The target was an Lrp/AsnC family transcriptional regulator from Niveispirillum.

Target sequence: MISLDNFDVKLLSAIQEKGDITLSELAEKVCLSSSQCSRRLQRLREEGYVSRITALLSPQKLGFSLKSYVVVTLRSHATEHTSEFSGFVQSSPQILECCMLTGDADYMLKVVAADLKAFDHFVQGLLRLPCIATVRSSLVLRDLKETTDLPLPL

Starting minibinder sequence: NEFLEALKEFLKRQNMSVKEFIEFLREKAEEAKKPNPYLVVLDGEETKAPKIIFYGSGKPIPSEDYEDLLEQFEEFIKVLEELAKEE

Computed backbone of the complex, before any changes:
Amino acid sequence: MISLDNFDVKLLSAIQEKGDITLSELAEKVCLSSSQCSRRLQRLREEGYVSRITALLSPQKLGFSLKSYVVVTLRSHATEHTSEFSGFVQSSPQILECCMLTGDADYMLKVVAADLKAFDHFVQGLLRLPCIATVRSSLVLRDLKETTDLPLPL
Amino acid sequence: NEFLEALKEFLKRQNMSVKEFIEFLREKAEEAKKPNPYLVVLDGEETKAPKIIFYGSGKPIPSEDYEDLLEQFEEFIKVLEELAKEE
């Protein structure tokens, strides 16, 4: 059930751009009282429009100098293989995202590592899994655009 | 060339010289001859900059496919060797 009005959308737009925005800043930006902003944000969170609030960290400043997209094909889709792969993914903090894809490949991983040597070590661990048929990694040389902002209708 | 510029930026973030990168790539090329190969695949059309893809198949690479990859690999190494001399 869609229950968002224009004020709700403006509030969501503002908080996704600046997660530490104050109620007073929000009120001014959206033209509502601070109490109305607070009540609406609480409802939006309770209804699941805001999944969570976190900080975005600088990978480079924190020593994660390498990012890679890794495409994986499993030997089969039998439960034994998919469970093994899923377990590896869940236990690997280097894997920031894992999604199943349509097409020829089975999964795509977003992986971070300290450097090329650490990444190579990670891939060797992945290749040791019996469930793995192929692994193809592409190193990110340069980021041209990276955003978490959704294109909300305003 | 924009690919080579981006590659230099990447290597700088790795604290890795171009010569060290060449050594790494040669190690990976030798691994392609073994069971459970993990190799660097270079892919590019005649008019495009080469790409670097790390590939593992879990199976030995057929010798015909491997020789084609080695040819592309050696051409890319020549480009890197010239890049290393840029100083």

All structures and outcomes described here are computational predictions, and none was measured experimentally.

## Mutant 1: Ala6Met and Lys28Ile

The predicted effect of Ala6Met and Lys28Ile on binding was negative. In binder helix 1, Met6 extended alanine's contact with target Leu141 to Arg142, but binder Glu2 lost its salt bridge to that arginine. In helix 2, uncharged Ile28 could not replace lysine's salt bridge to target Asp120. The lost charge pairs probably outweighed the added packing, and the starting design remained the incumbent, the best so far.

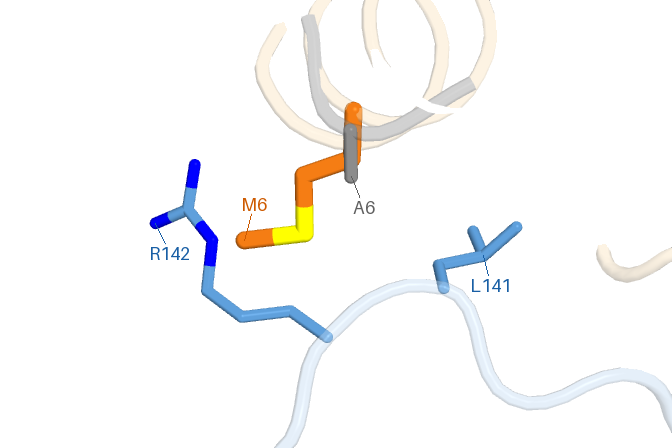
Ala6Met beside target Leu141 and Arg142, with the old side chain gray, the new one orange and target residues blue. These views use one predicted model apiece and draw its polar contacts as dashes; the text goes by what most predictions agree on, which may be fewer bonds.

## Mutant 2: Pro37Gly

With Pro37Gly, the modelled complex became more stable. This loop position went from no persistent contact to merely grazing target Leu127. However, binder Tyr38 gained a hydrogen bond to target Asp120, against which binder Lys28 now also packed. Replacing rigid proline with flexible glycine may have let the neighbouring tyrosine settle. This mutant became the incumbent.

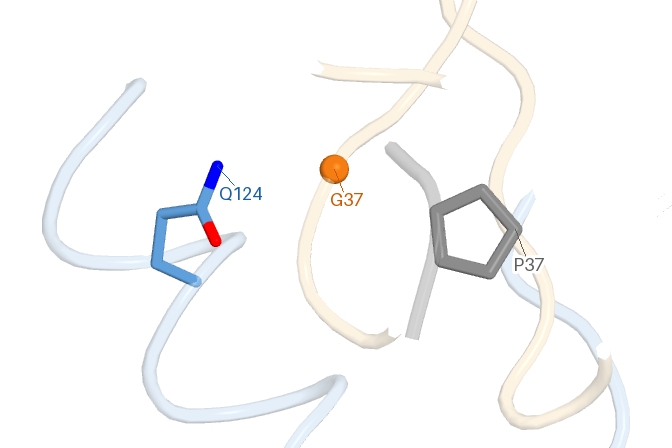
Pro37Gly near target Gln124, with the old binder superposed on the new pose.

## Mutant 3: Phe10Asn and Ile53Leu

Phe10Asn and Ile53Leu left the binder's predicted hold about the same. Phe10, in helix 1, had packed against target Leu66, Leu139 and Leu141; asparagine kept only Leu141 but hydrogen-bonded to the Val140 backbone. In strand 2, Leu53 gave up target Arg136 and only brushed Ser137. Binder Gln14 lost its bonds to target Ser65, while Arg13 gained one. Gains and losses apparently balanced, and neither mutation was kept.

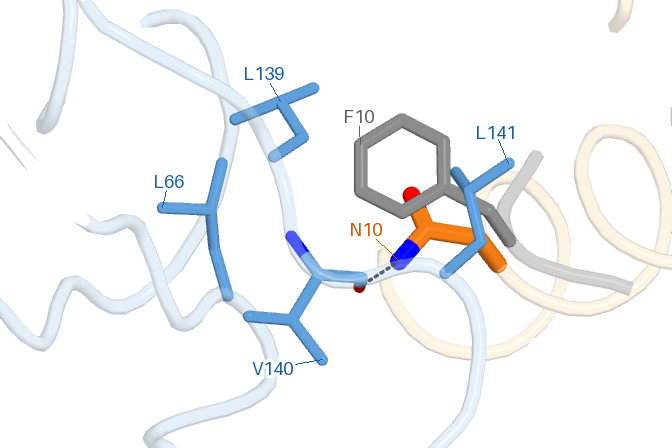
Phe10Asn among target Leu66, Leu139, Val140 and Leu141.

## Mutant 4: Gln14Ala and Phe24Glu

Adding Gln14Ala and Phe24Glu made predicted binding far weaker, and the binder could no longer be placed reliably. Gln14, in helix 1, had hydrogen-bonded to target Ser65 and the Leu116 backbone, which alanine's side chain cannot do. Phe24, in helix 2, had covered target Leu116, a hydrophobic surface ill suited to glutamate. Either loss could have been responsible, and both mutations were discarded.

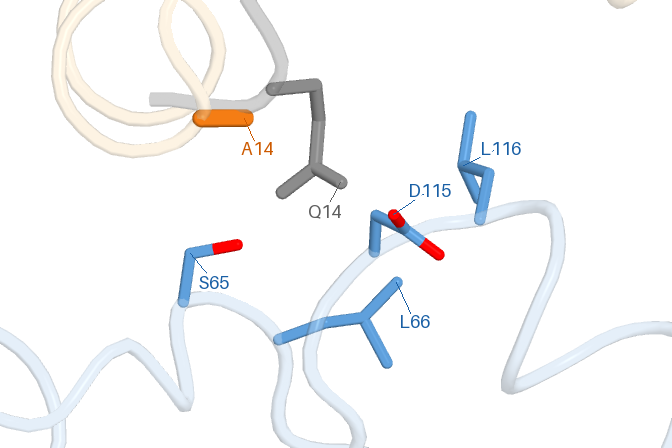
Gln14Ala with target Ser65, Leu66, Asp115 and Leu116.

## Mutant 5: Glu9Met and Lys28Gly

The computed effect of Glu9Met and Lys28Gly on binding was unfavorable. Glu9, in helix 1, had formed a salt bridge with target Arg142, and Lys28 with target Asp120. Neither replacement kept a lasting contact, and glycine also tends to destabilize helices. As in mutant 1, charge complementarity appeared to matter, and the incumbent stood.

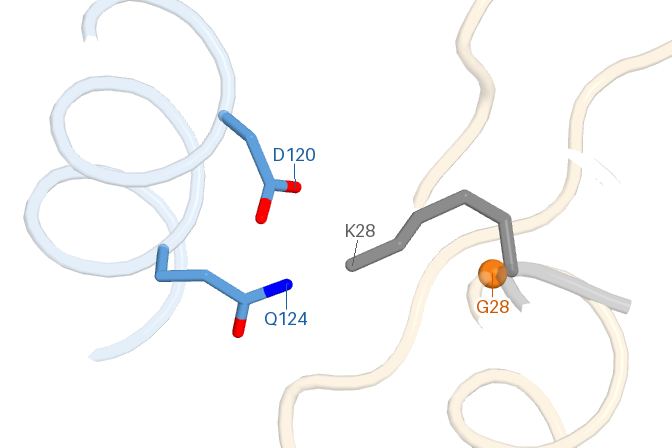
Lys28Gly opposite target Asp120 and Gln124.

## Mutant 6: Glu2Thr and Gln14Arg

Once the binder acquired Glu2Thr and Gln14Arg, the predicted complex was less stable. Threonine forfeited the salt bridge from helix 1 to target Arg142. Arg14 packed against target Ser65 and still bonded to its backbone, but lost glutamine's bonds to the serine side chain and the Leu116 backbone. Arginine, longer and solely a hydrogen-bond donor, may have fitted this site poorly. The pair was dropped.

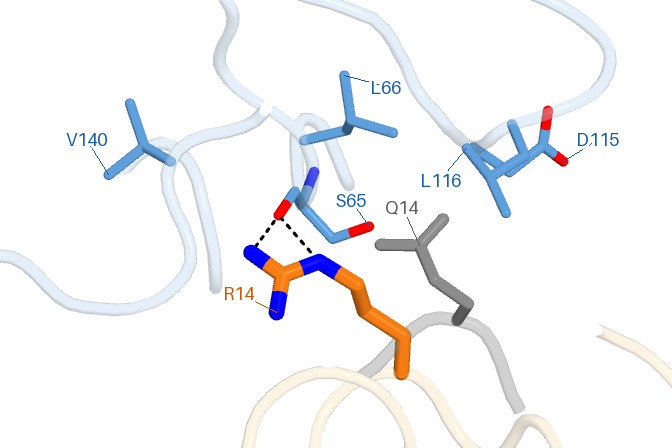
Gln14Arg near target Ser65, Leu66, Asp115, Leu116 and Val140.

## Mutant 7: Phe3Leu and Gln14Arg

Phe3Leu with Gln14Arg greatly loosened the predicted hold, leaving no trustworthy binding arrangement. Phe3, in helix 1, had rested on target Leu141. Since Arg14 had still permitted a defined complex in mutant 6, shrinking this aromatic side chain may have compounded the disturbance at target Ser65 and Leu116. The incumbent was retained.

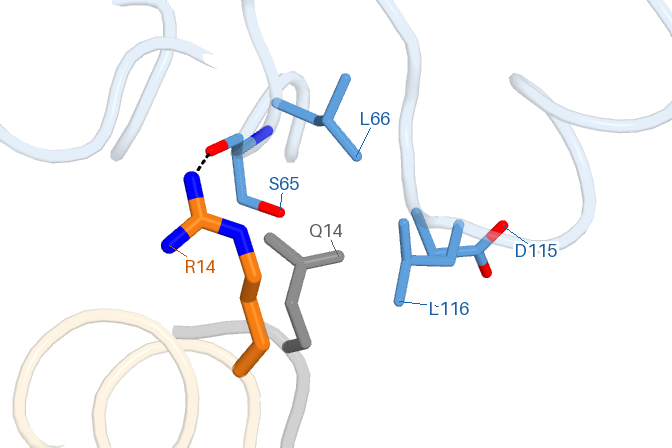
Gln14Arg alongside target Ser65, Leu66, Asp115 and Leu116.

## Mutant 8: Glu31Ser

Adding Glu31Ser made essentially no difference to predicted binding. Glu31, in helix 2, had only skimmed target Gln124, and serine made no regular contact. Although binder Ala6 gained packing against target Arg142, position 31 seemed to contribute little. The mutation was not adopted.

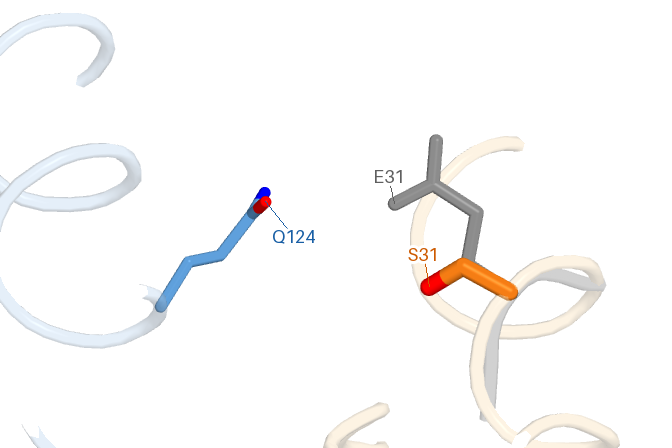
Glu31Ser near target Gln124.

## Mutant 9: Gln72Lys and Phe76Leu

The effect of Gln72Lys and Phe76Leu on modelled binding was positive. Neither helix 3 position engaged the target before or after. Elsewhere, binder Asn36 gained a hydrogen bond to target Gln124, Asp43 a salt bridge to target Arg136, and Ala6 packing against target Arg142. A subtle adjustment of the binder's fold could explain this, although the mutations were not tested separately. Both entered the incumbent.

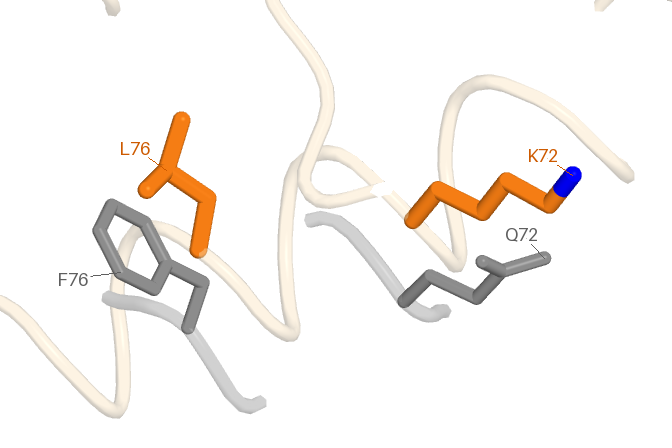
Gln72Lys and Phe76Leu, with no target residue close enough to draw.

## Mutant 10: Pro60Gly and Val79Ile

With Pro60Gly and Val79Ile, the complex was predicted to be more stable. Loop position 60 and helix 3 position 79 remained outside the interface. Nevertheless, binder Ser57 and Gly58 formed hydrogen bonds to the target Ala133 backbone, and the Gly58 backbone also bonded to target Arg75. A freer loop may have allowed strand 2 to pair further along the target, though Ile79 could also have contributed. Both were carried forward.

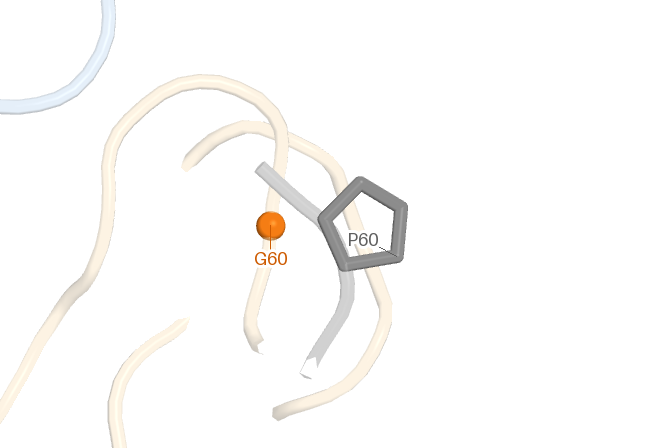
Pro60Gly, with no target residue within drawing range.

## Mutant 11: Thr47Asp and Lys48Ala

Thr47Asp and Lys48Ala tightened the binder's computed hold. These loop positions had no sustained target contact in either form, and no contacts changed elsewhere. The pair made the binder more negative, but the contacts did not explain the gain. This mutant replaced the incumbent.

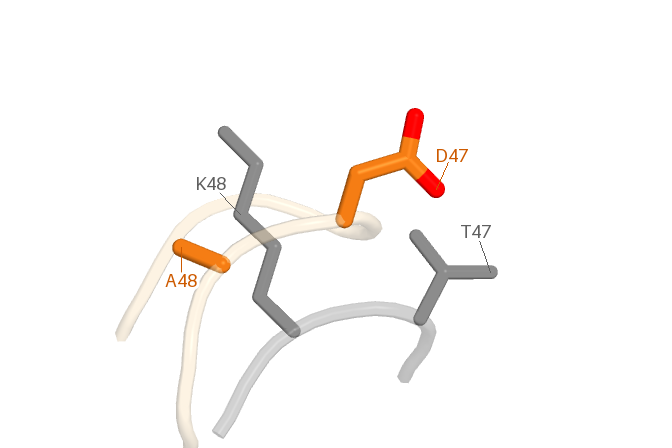
Thr47Asp and Lys48Ala, with no target residue near enough to show.

## Mutant 12: Asp68Lys and Phe73Tyr

Introducing Asp68Lys and Phe73Tyr made expected binding much weaker. Neither helix 3 position contacted the target in either design, yet binder Asn36 lost its hold on target Gln124, and Lys28 its packing against target Asp120. The charge reversal or added hydroxyl may have disturbed the fold, though the contacts hardly accounted for so large a decline. Both were rejected.

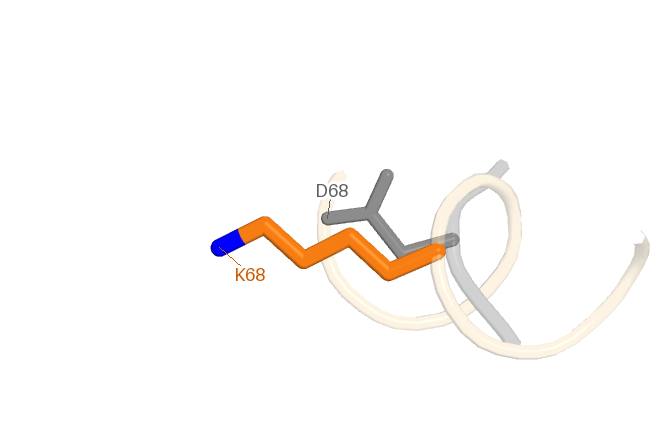
Asp68Lys, with no target residue close enough to appear.

## Mutant 13: Arg13Tyr and Ile53Gln

The predicted effect of Arg13Tyr and Ile53Gln on binding was detrimental. In helix 1, Tyr13 traded arginine's hydrogen bond to the target Leu141 backbone for packing against Gln60 and Ser65. Gln53 bonded to target Ser138 instead of packing against Arg136, which also lost its salt bridge to binder Asp43. The new contacts apparently did not compensate, and the incumbent stayed.

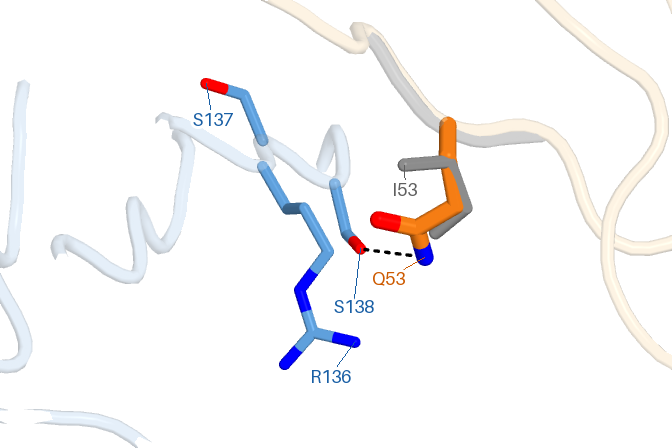
Ile53Gln beside target Arg136, Ser137 and Ser138.

## Mutant 14: Glu2Ala and Phe54Lys

Given Glu2Ala and Phe54Lys, the modelled complex was far less stable. Ala2 lost the salt bridge to target Arg142. Phe54, in strand 2, had packed against target Leu116, Phe119, Ser137 and Leu139, with its backbone paired to Ser137. Lys54 instead touched Leu127 and paired with Val135, while binder Ser57 and Gly58 lost their hydrogen bonds to the target. The strand seemed to have slipped, plausibly because burying a charge in that hydrophobic site was costly. Neither mutation was kept.

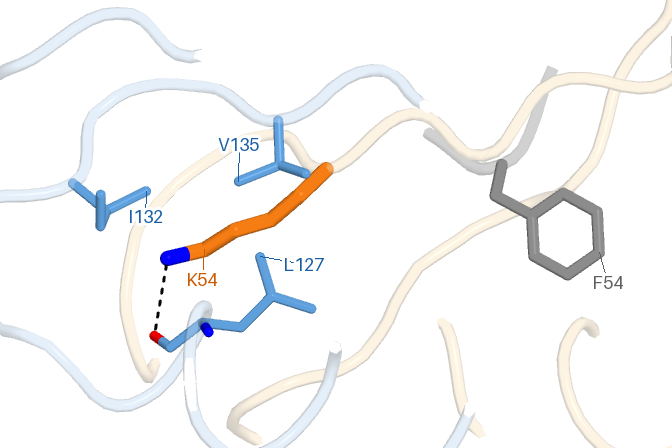
Phe54Lys with target Leu127, Ile132 and Val135, the old binder overlaid on the new pose.

## Mutant 15: Glu9Pro and Arg13Lys

Glu9Pro and Arg13Lys loosened the predicted hold. Proline removed the salt bridge to target Arg142 and may have distorted helix 1. Lys13 preserved arginine's charge but lost its bond to the target Leu141 backbone and scarcely reached Ser65, suggesting that charge alone was insufficient there. The incumbent was unchanged.

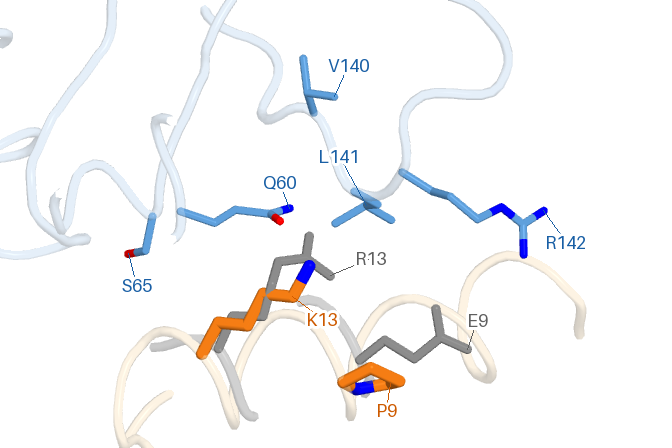
Arg13Lys and Glu9Pro near target Gln60, Ser65, Val140, Leu141 and Arg142.

## Mutant 16: Tyr55Asp

Adding Tyr55Asp weakened computed binding. Tyr55, in strand 2, had lain against target Arg136. Aspartate, despite its complementary charge, made no stable contact, and binder Gly58 lost its bond to target Arg75. The site appeared to prefer a broad ring to a short acid, which is also a poor strand former. Tyrosine was retained.

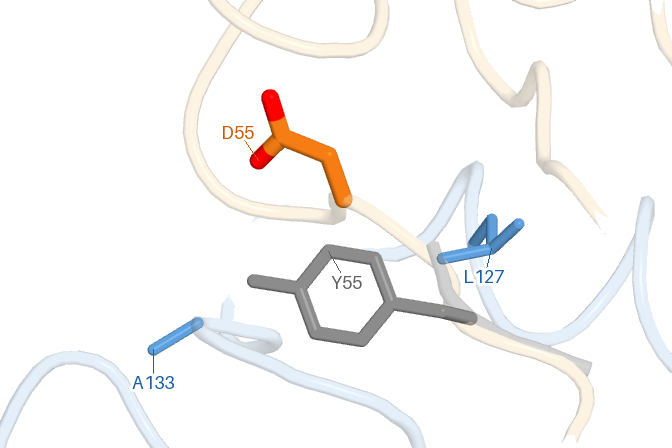
Tyr55Asp with target Leu127 and Ala133, the old binder superposed on the new pose.

## Mutant 17: Glu9Gln and Phe24Ala

The modelled effect of Glu9Gln and Phe24Ala on binding was negative. Glutamine, similar in size to glutamate but neutral, lost contact with target Arg142. Ala24 abandoned phenylalanine's packing against target Leu116 and Asp120, and binder Lys28 and Phe54 lost packing there too. Phe24 may therefore have supported neighbouring contacts as well as its own. Both mutations were set aside.

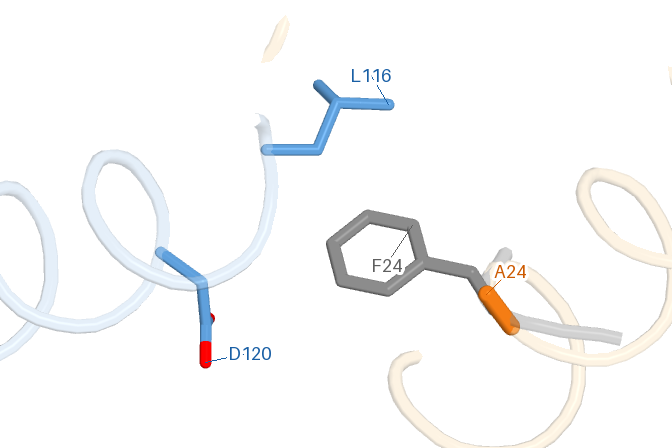
Phe24Ala facing target Leu116 and Asp120.

## The final design and the target's preferences

The best design was mutant 11, which carried Pro37Gly, Thr47Asp, Lys48Ala, Pro60Gly, Gln72Lys, Phe76Leu and Val79Ile. It was predicted to bind far better than the starting design, through a confidently modelled interface.

Final sequence: NEFLEALKEFLKRQNMSVKEFIEFLREKAEEAKKPNGYLVVLDGEEDAAPKIIFYGSGKGIPSEDYEDLLEKFEELIKILEELAKEE

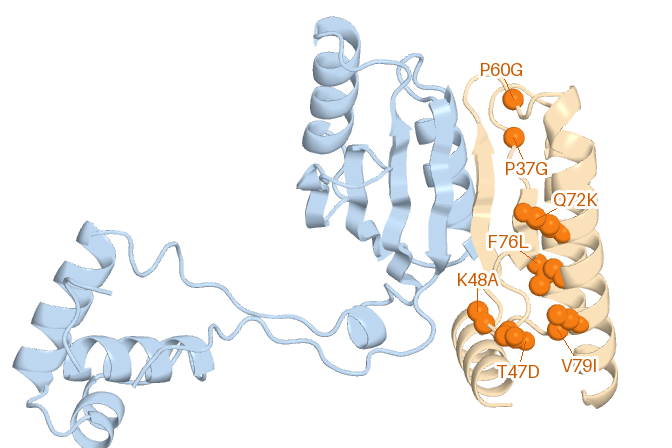
The final complex, with the target pale blue, the binder pale orange and side chains differing from the start as orange spheres.

The predictions favored a binder strand, spanning positions 54 to 58, paired with the target backbone from Ala133 to Ser137. They favored aromatic side chains at binder positions 24 and 54 over the hydrophobic patch around target Leu116, at 55 against target Arg136, and probably at 3 against target Leu141. Around these, the preferred binder residues were Glu2 and Glu9 for target Arg142, Lys28 and Tyr38 for target Asp120, and Arg13 and Gln14 for hydrogen bonds to the target backbone. Most of these preferences came from paired mutations, so individual contributions remained uncertain.

The models argued against placing charges on the hydrophobic patch, removing the salt bridges at Arg142 and Asp120, or replacing Gln14. Every improvement came from positions with little or no target contact, including the replacement of loop prolines by glycine, although such positions could also do harm, as Asp68Lys with Phe73Tyr showed. Overall, the predictions favored preserving the contacting side chains while adjusting the loops and helix that supported them.